Substitutions in a minibinder against a DUF1493 family protein

The binder covered a surface of the DUF1493 family protein from Marixanthomonas spongiae formed by a helix and the loops and short helical stretch nearby, where acidic side chains bordered a hydrophobic patch. All structures and binding effects described here were computed, and none was measured.

Target sequence: MNMKRDTIFKKIRELIIRERWEYDFVIKESTSLQDDLKIYGDDATDFLTKFCEEFNCKPKDFKFDDYFAPEPSWTDLFRKKKKYKSFTVLDLIKAAEKGTLT

Starting 66-residue minibinder: NLALRFANTPRDRRILRALERLAENSPDPTIRALARRALRDGFRGMSPRERYRIRKAVFQAMFADQ

Predicted starting complex, target first:
């Protein structure tokens, strides 16, 4: 598919709002799925399933544990030191452009 | 019973097929056991960590044939 990046971004924002809610900040390409949108654990698997369905995108051994906690825990969140890599809306755009999620 | 509510959507069918493949073919015995449990009872009785573990495997498996 040769969709323009602006169109992909608009569709990703629409998907985020549809599957989550309207956030009180502007969703940008730099917006982090976990840190900003609070997507982790089952929410991450659910969201990325819907993303891959909508954009015909194939995961290629996607390393969830690099990016997403299994769940928030008050103790884990209190002691959390940024162990997770950031996965952003820009990363979703790139995945949609490539047709693969890595 | 949870599977009956979702059994007819294309997504639910892909999830069920992925669980069947994982139960039979996964090299990880923990994944095989979680997949069999999910086929029997759905994801409802699982701890958050168990559910995340099997749901990640399902994600990889459900798109493998596309």

In the starting model, binder helix 3 and the following loop made most of the contacts, while helix 1 reached target T49, K50 and E53. Each design was made from the best so far, the incumbent, and compared with it. Substitutions always refer to the binder.

R11S ranked worse. In helix 1, the arginine had lain against target T49, K50 and E53, forming a salt bridge with E53. The serine variant could not be placed reliably, perhaps because a short, neutral side chain offered neither the reach nor the charge.

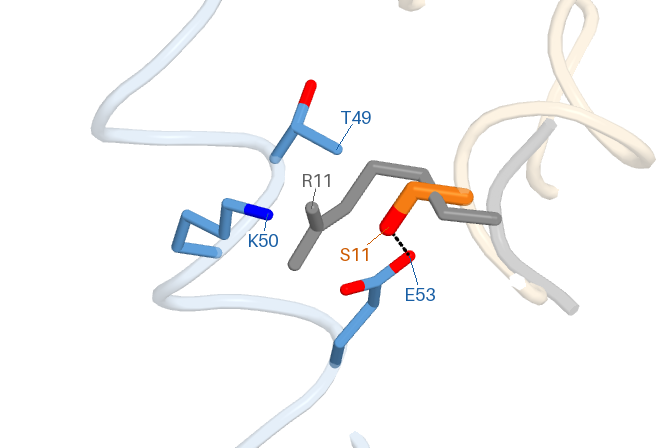
R11S near target T49, K50 and E53, with the old side chain gray, the new one orange and target residues blue. Dashes in these pictures mark polar contacts in a single prediction; only those that persist from model to model count as bonds in the text.

L2N left the ranking essentially unchanged. Neither leucine nor asparagine made steady target contact from this N-terminal loop position, and the starting design remained the incumbent.

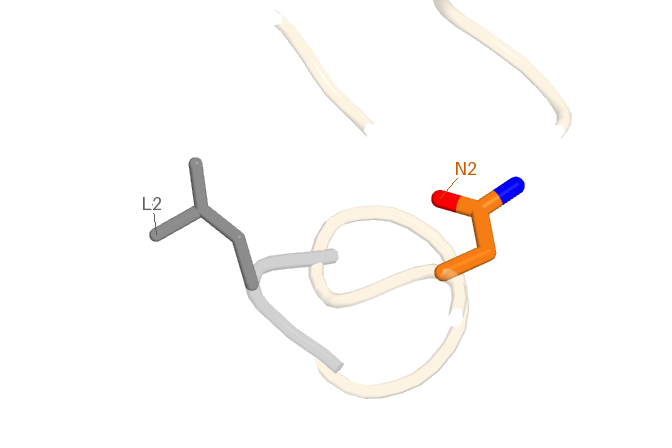
L2N, with the old binder overlaid on the new pose and no target residue close enough to draw.

A3D+R49D+Y52F was favored by the calculation and became the incumbent. Loop position 3 stayed off the interface. In helix 3, R49D gave up a salt bridge with target D76 and only grazed target P70 and R79. Y52F lost a hydrogen bond to the target F68 backbone, but kept its packing on target G41, T45, A69 and P70 and added F64. Binder Q60 also stopped packing on target D61. A plain aromatic ring may have suited this largely nonpolar spot, though no substitution could be credited individually.

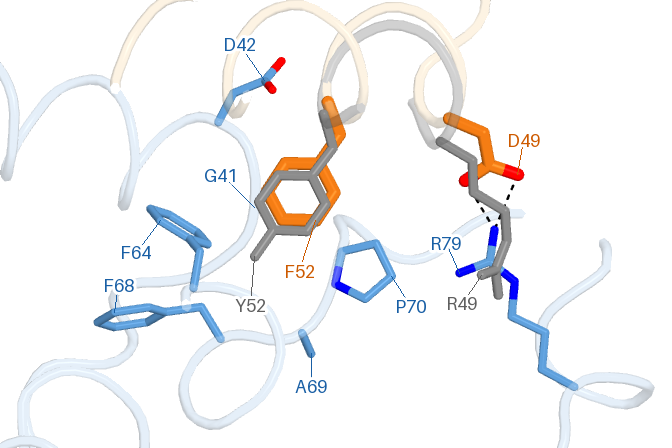
Y52F and R49D with target G41, D42, F64, F68, A69, P70 and R79.

F59G was expected to reduce affinity sharply. From helix 3, the phenylalanine had filled the patch formed by target L48, T49, C52, P59, F64 and L101. With glycine, no dependable binding arrangement emerged. Removing the ring presumably left the patch uncovered, and glycine may also have weakened the helix.

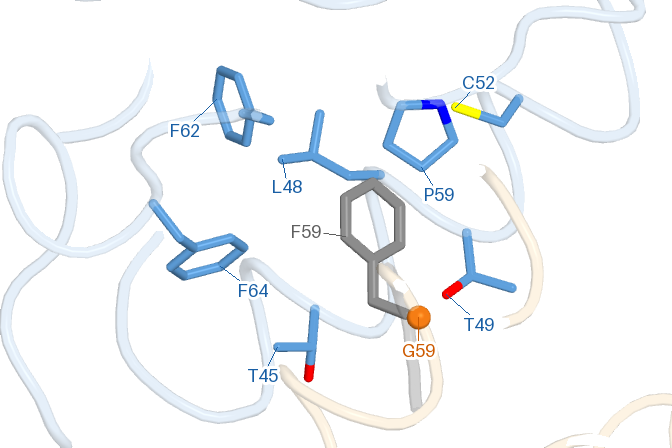
F59G overlaid on the earlier design's pose, with target T45, L48, T49, C52, P59, F62 and F64.

The calculation strongly disfavored R14E. This helix 1 arginine had formed a salt bridge with target E53, whereas glutamate made no steady contact. The reversal probably replaced attraction to that carboxylate with repulsion.

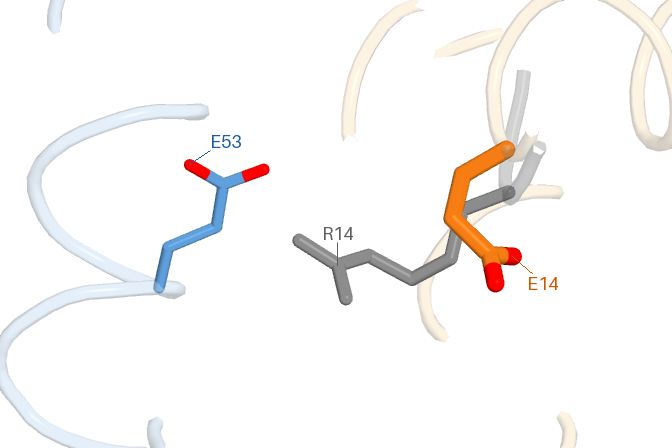
R14E with target E53.

R11E+F59M+M62A ranked far worse, and its position on the target was uncertain. It reversed the charge facing target E53, exchanged the ring on the hydrophobic patch for a flexible chain, and shortened the methionine that had rested on target T49. Their separate effects could not be resolved.

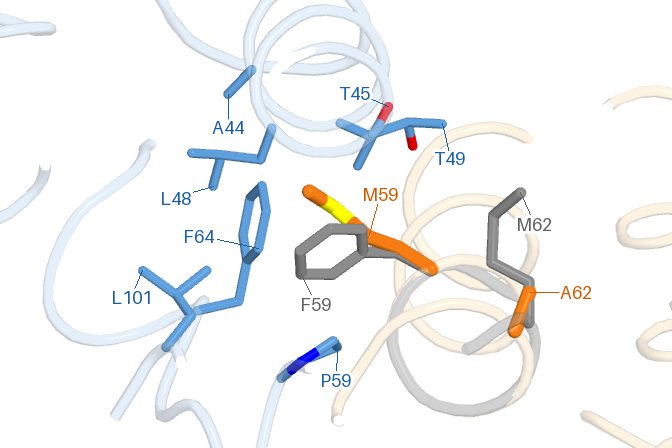
F59M and M62A overlaid on the earlier design's pose, with target A44, T45, L48, T49, P59, F64 and L101.

R14L+F59K+F63Y was also heavily disfavored. Leucine could not reproduce the salt bridge to target E53, lysine brought charge to the hydrophobic patch, and tyrosine added a hydroxyl to a loop ring that had packed on target T49, C52, E53 and P59. The model settled on no trustworthy placement, and the tyrosine's own effect remained unknown.

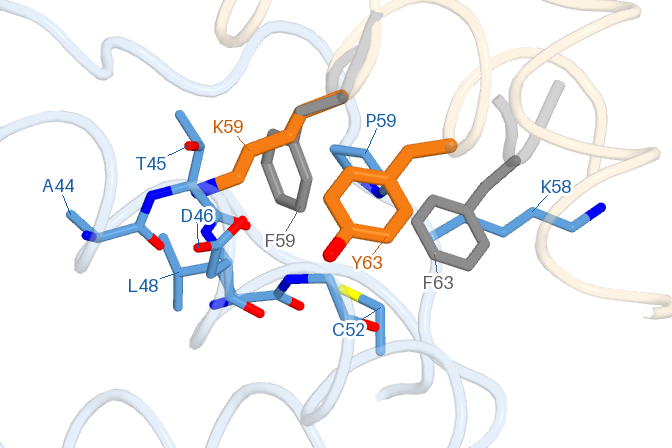
F59K and F63Y overlaid on the earlier design's pose, with target A44, T45, D46, L48, T49, C52, K58 and P59.

For R14S+D49E+R55E, a large drop in affinity was predicted. Binder S14 lost touch with target E53, while E49 picked up packing on target W74. In helix 3, R55 had formed salt bridges with target D42 and D46. Its replacement hydrogen-bonded to target T45 but put a negative charge beside D42. Binder F52 also traded target A69 for F68. The new contacts apparently did not make up for the lost charge pairing.

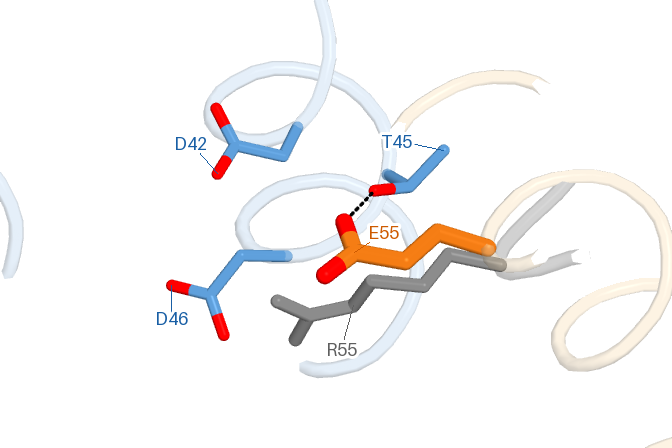
R55E with target D42, T45 and D46.

R14Y+R51K+R55Y ranked much worse and yielded no credible model of the complex. The original arginines had paired with target E53, D42, and both D42 and D46, respectively. Lysine preserved the charge at position 51, but the tyrosines were neutral, so weaker electrostatic attraction was a plausible cause.

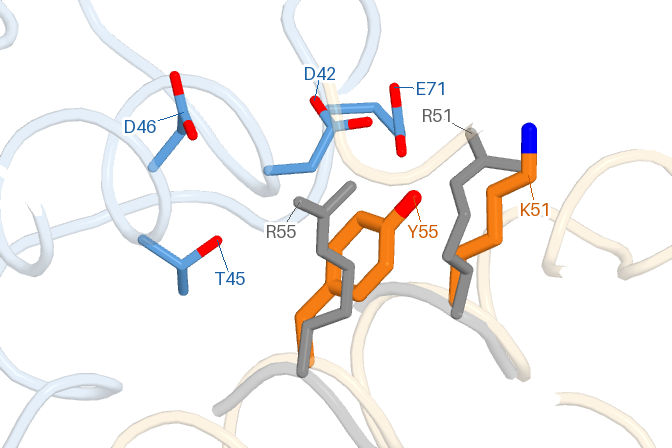
R55Y and R51K with target D42, T45, D46 and E71.

F59K alone was expected to reduce affinity greatly. The contacts of the phenylalanine gave way to an unresolved interface, consistent with the cost of burying a charge against target L48, C52 and L101. This substitution could have been enough to explain the earlier result for R14L+F59K+F63Y.

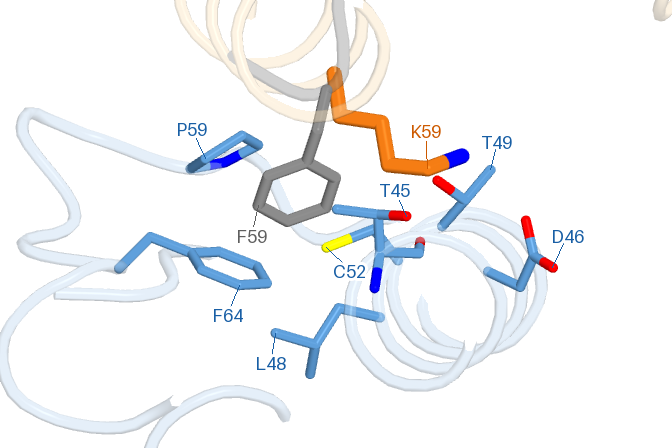
F59K overlaid on the earlier design's pose, with target T45, D46, L48, T49, C52, P59 and F64.

With F59W, the design ranked far below the incumbent. Tryptophan kept the aromatic character, yet its placement on the same patch was unreliable. Together with the glycine and lysine results, this suggested that the site required a particular size and shape as well as hydrophobicity.

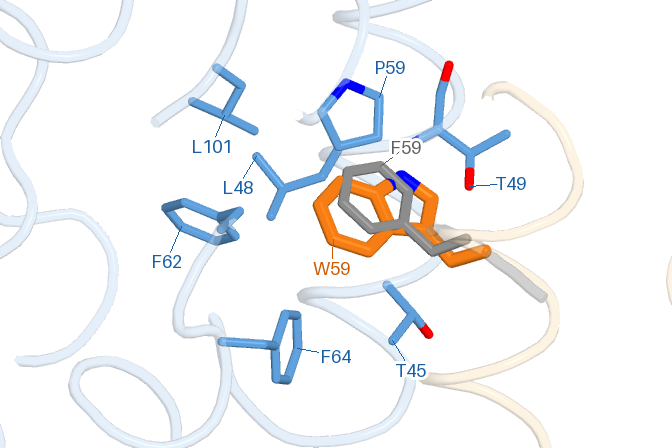
F59W with target T45, L48, T49, P59, F62, F64 and L101.

K56H was strongly disfavored. The helix 3 lysine had lain along target F64 and formed a salt bridge with target D65, while the histidine variant had no well-defined binding mode. Shorter and mostly uncharged, histidine probably served neither role well.

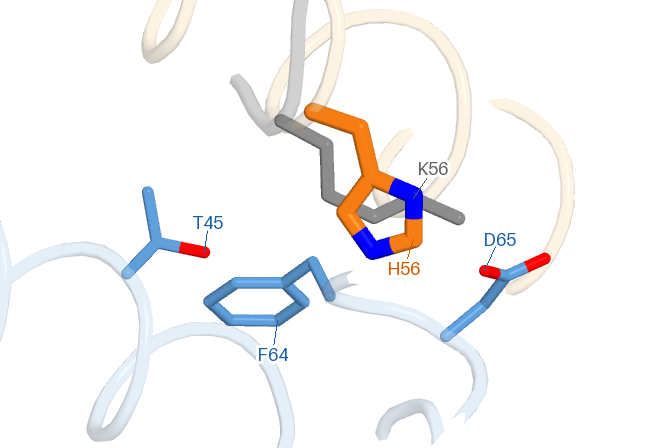
K56H with target T45, F64 and D65.

R5Y ranked better and was carried forward. Neither residue made steady target contact from the N-terminal loop. Elsewhere, binder R11 came close to the like-charged target K50, binder R55 stopped packing on target T45, and binder F59 lost target F64. These shifts did not explain the improvement.

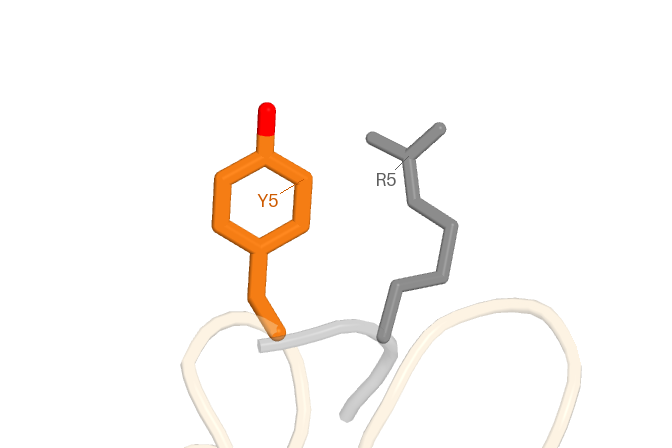
R5Y, with the old binder overlaid on the new pose and no target residue near enough to show.

A64Y was expected to enhance affinity, and this design became the incumbent. The alanine in the C-terminal loop had made no steady contact. Tyrosine packed on target K58 and P59 and hydrogen-bonded to the P59 backbone, likely extending the interface with a ring suited to the flat proline and the lysine's aliphatic stem.

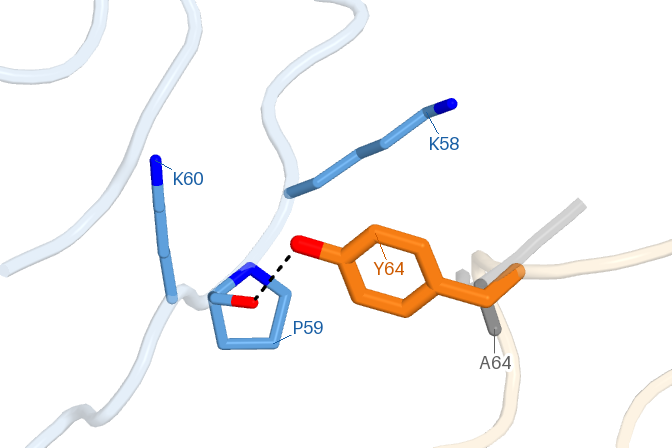
A64Y with target K58, P59 and K60.

Q60V ranked far worse. The helix 3 glutamine had hydrogen-bonded to the backbone of target F62, whereas valine merely brushed target P59. The missing polar group was a likely cause, possibly compounded by valine's poor fit in helices.

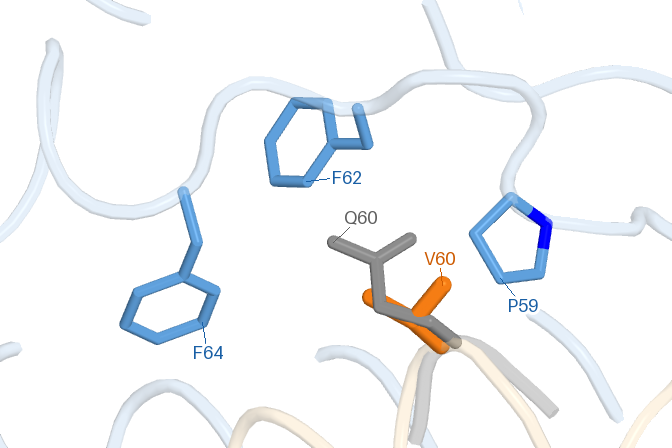
Q60V with target P59, F62 and F64.

The calculation also heavily disfavored I15R+F43L+Q60V. In helix 1, R15 made only marginal contact with target D46 and T49, where isoleucine had made no steady contact, and loop position 43 stayed off the interface. The hydrogen bond to target F62 was again absent, and binder R51 lost its salt bridge with target D42. The added substitutions evidently did not rescue Q60V.

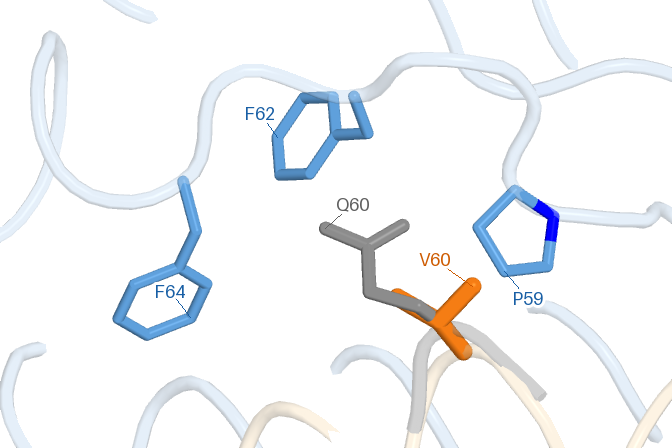
Q60V in the combined design, with target P59, F62 and F64.

The best design overall carried A3D+R5Y+R49D+Y52F+A64Y. It ranked far better than the start, and its interface was predicted with confidence.

Final sequence: NLDLYFANTPRDRRILRALERLAENSPDPTIRALARRALRDGFRGMSPDERFRIRKAVFQAMFYDQ

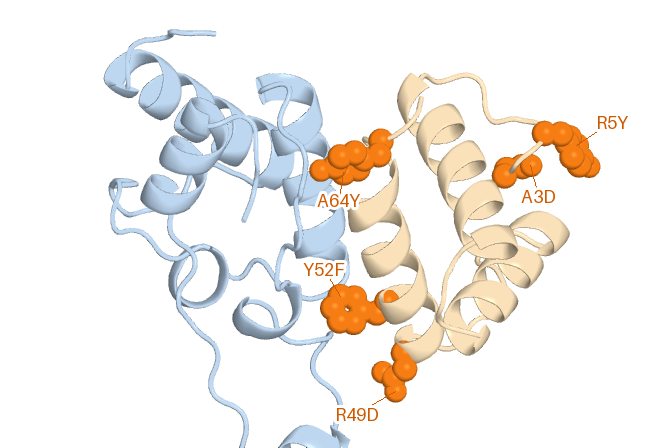
The final complex, with the target pale blue, the binder pale orange and side chains differing from the start as orange spheres.

For this target, the predictions favored a hydrophobic center flanked by positive charges. Binder position 59 needed phenylalanine, among the residues tried, against target L48, C52, P59 and L101. Binder F52, M62 and F63 supplied the surrounding packing, although their individual contributions were not isolated. Long basic side chains were preferred at binder positions 11 and 14 for target E53, and at 56 for target D65. Binder R51 and R55 paired with the acidic target D42 and D46 region, but were changed only in combinations. Glutamine at binder position 60 and tyrosine at 64 provided hydrogen bonds to the target backbone, with the tyrosine also adding packing. The predictions argued against removing, charging or enlarging the ring at 59, neutralizing or reversing the charges facing target E53 and D65, and replacing the polar side chain at 60 with a short hydrophobic one.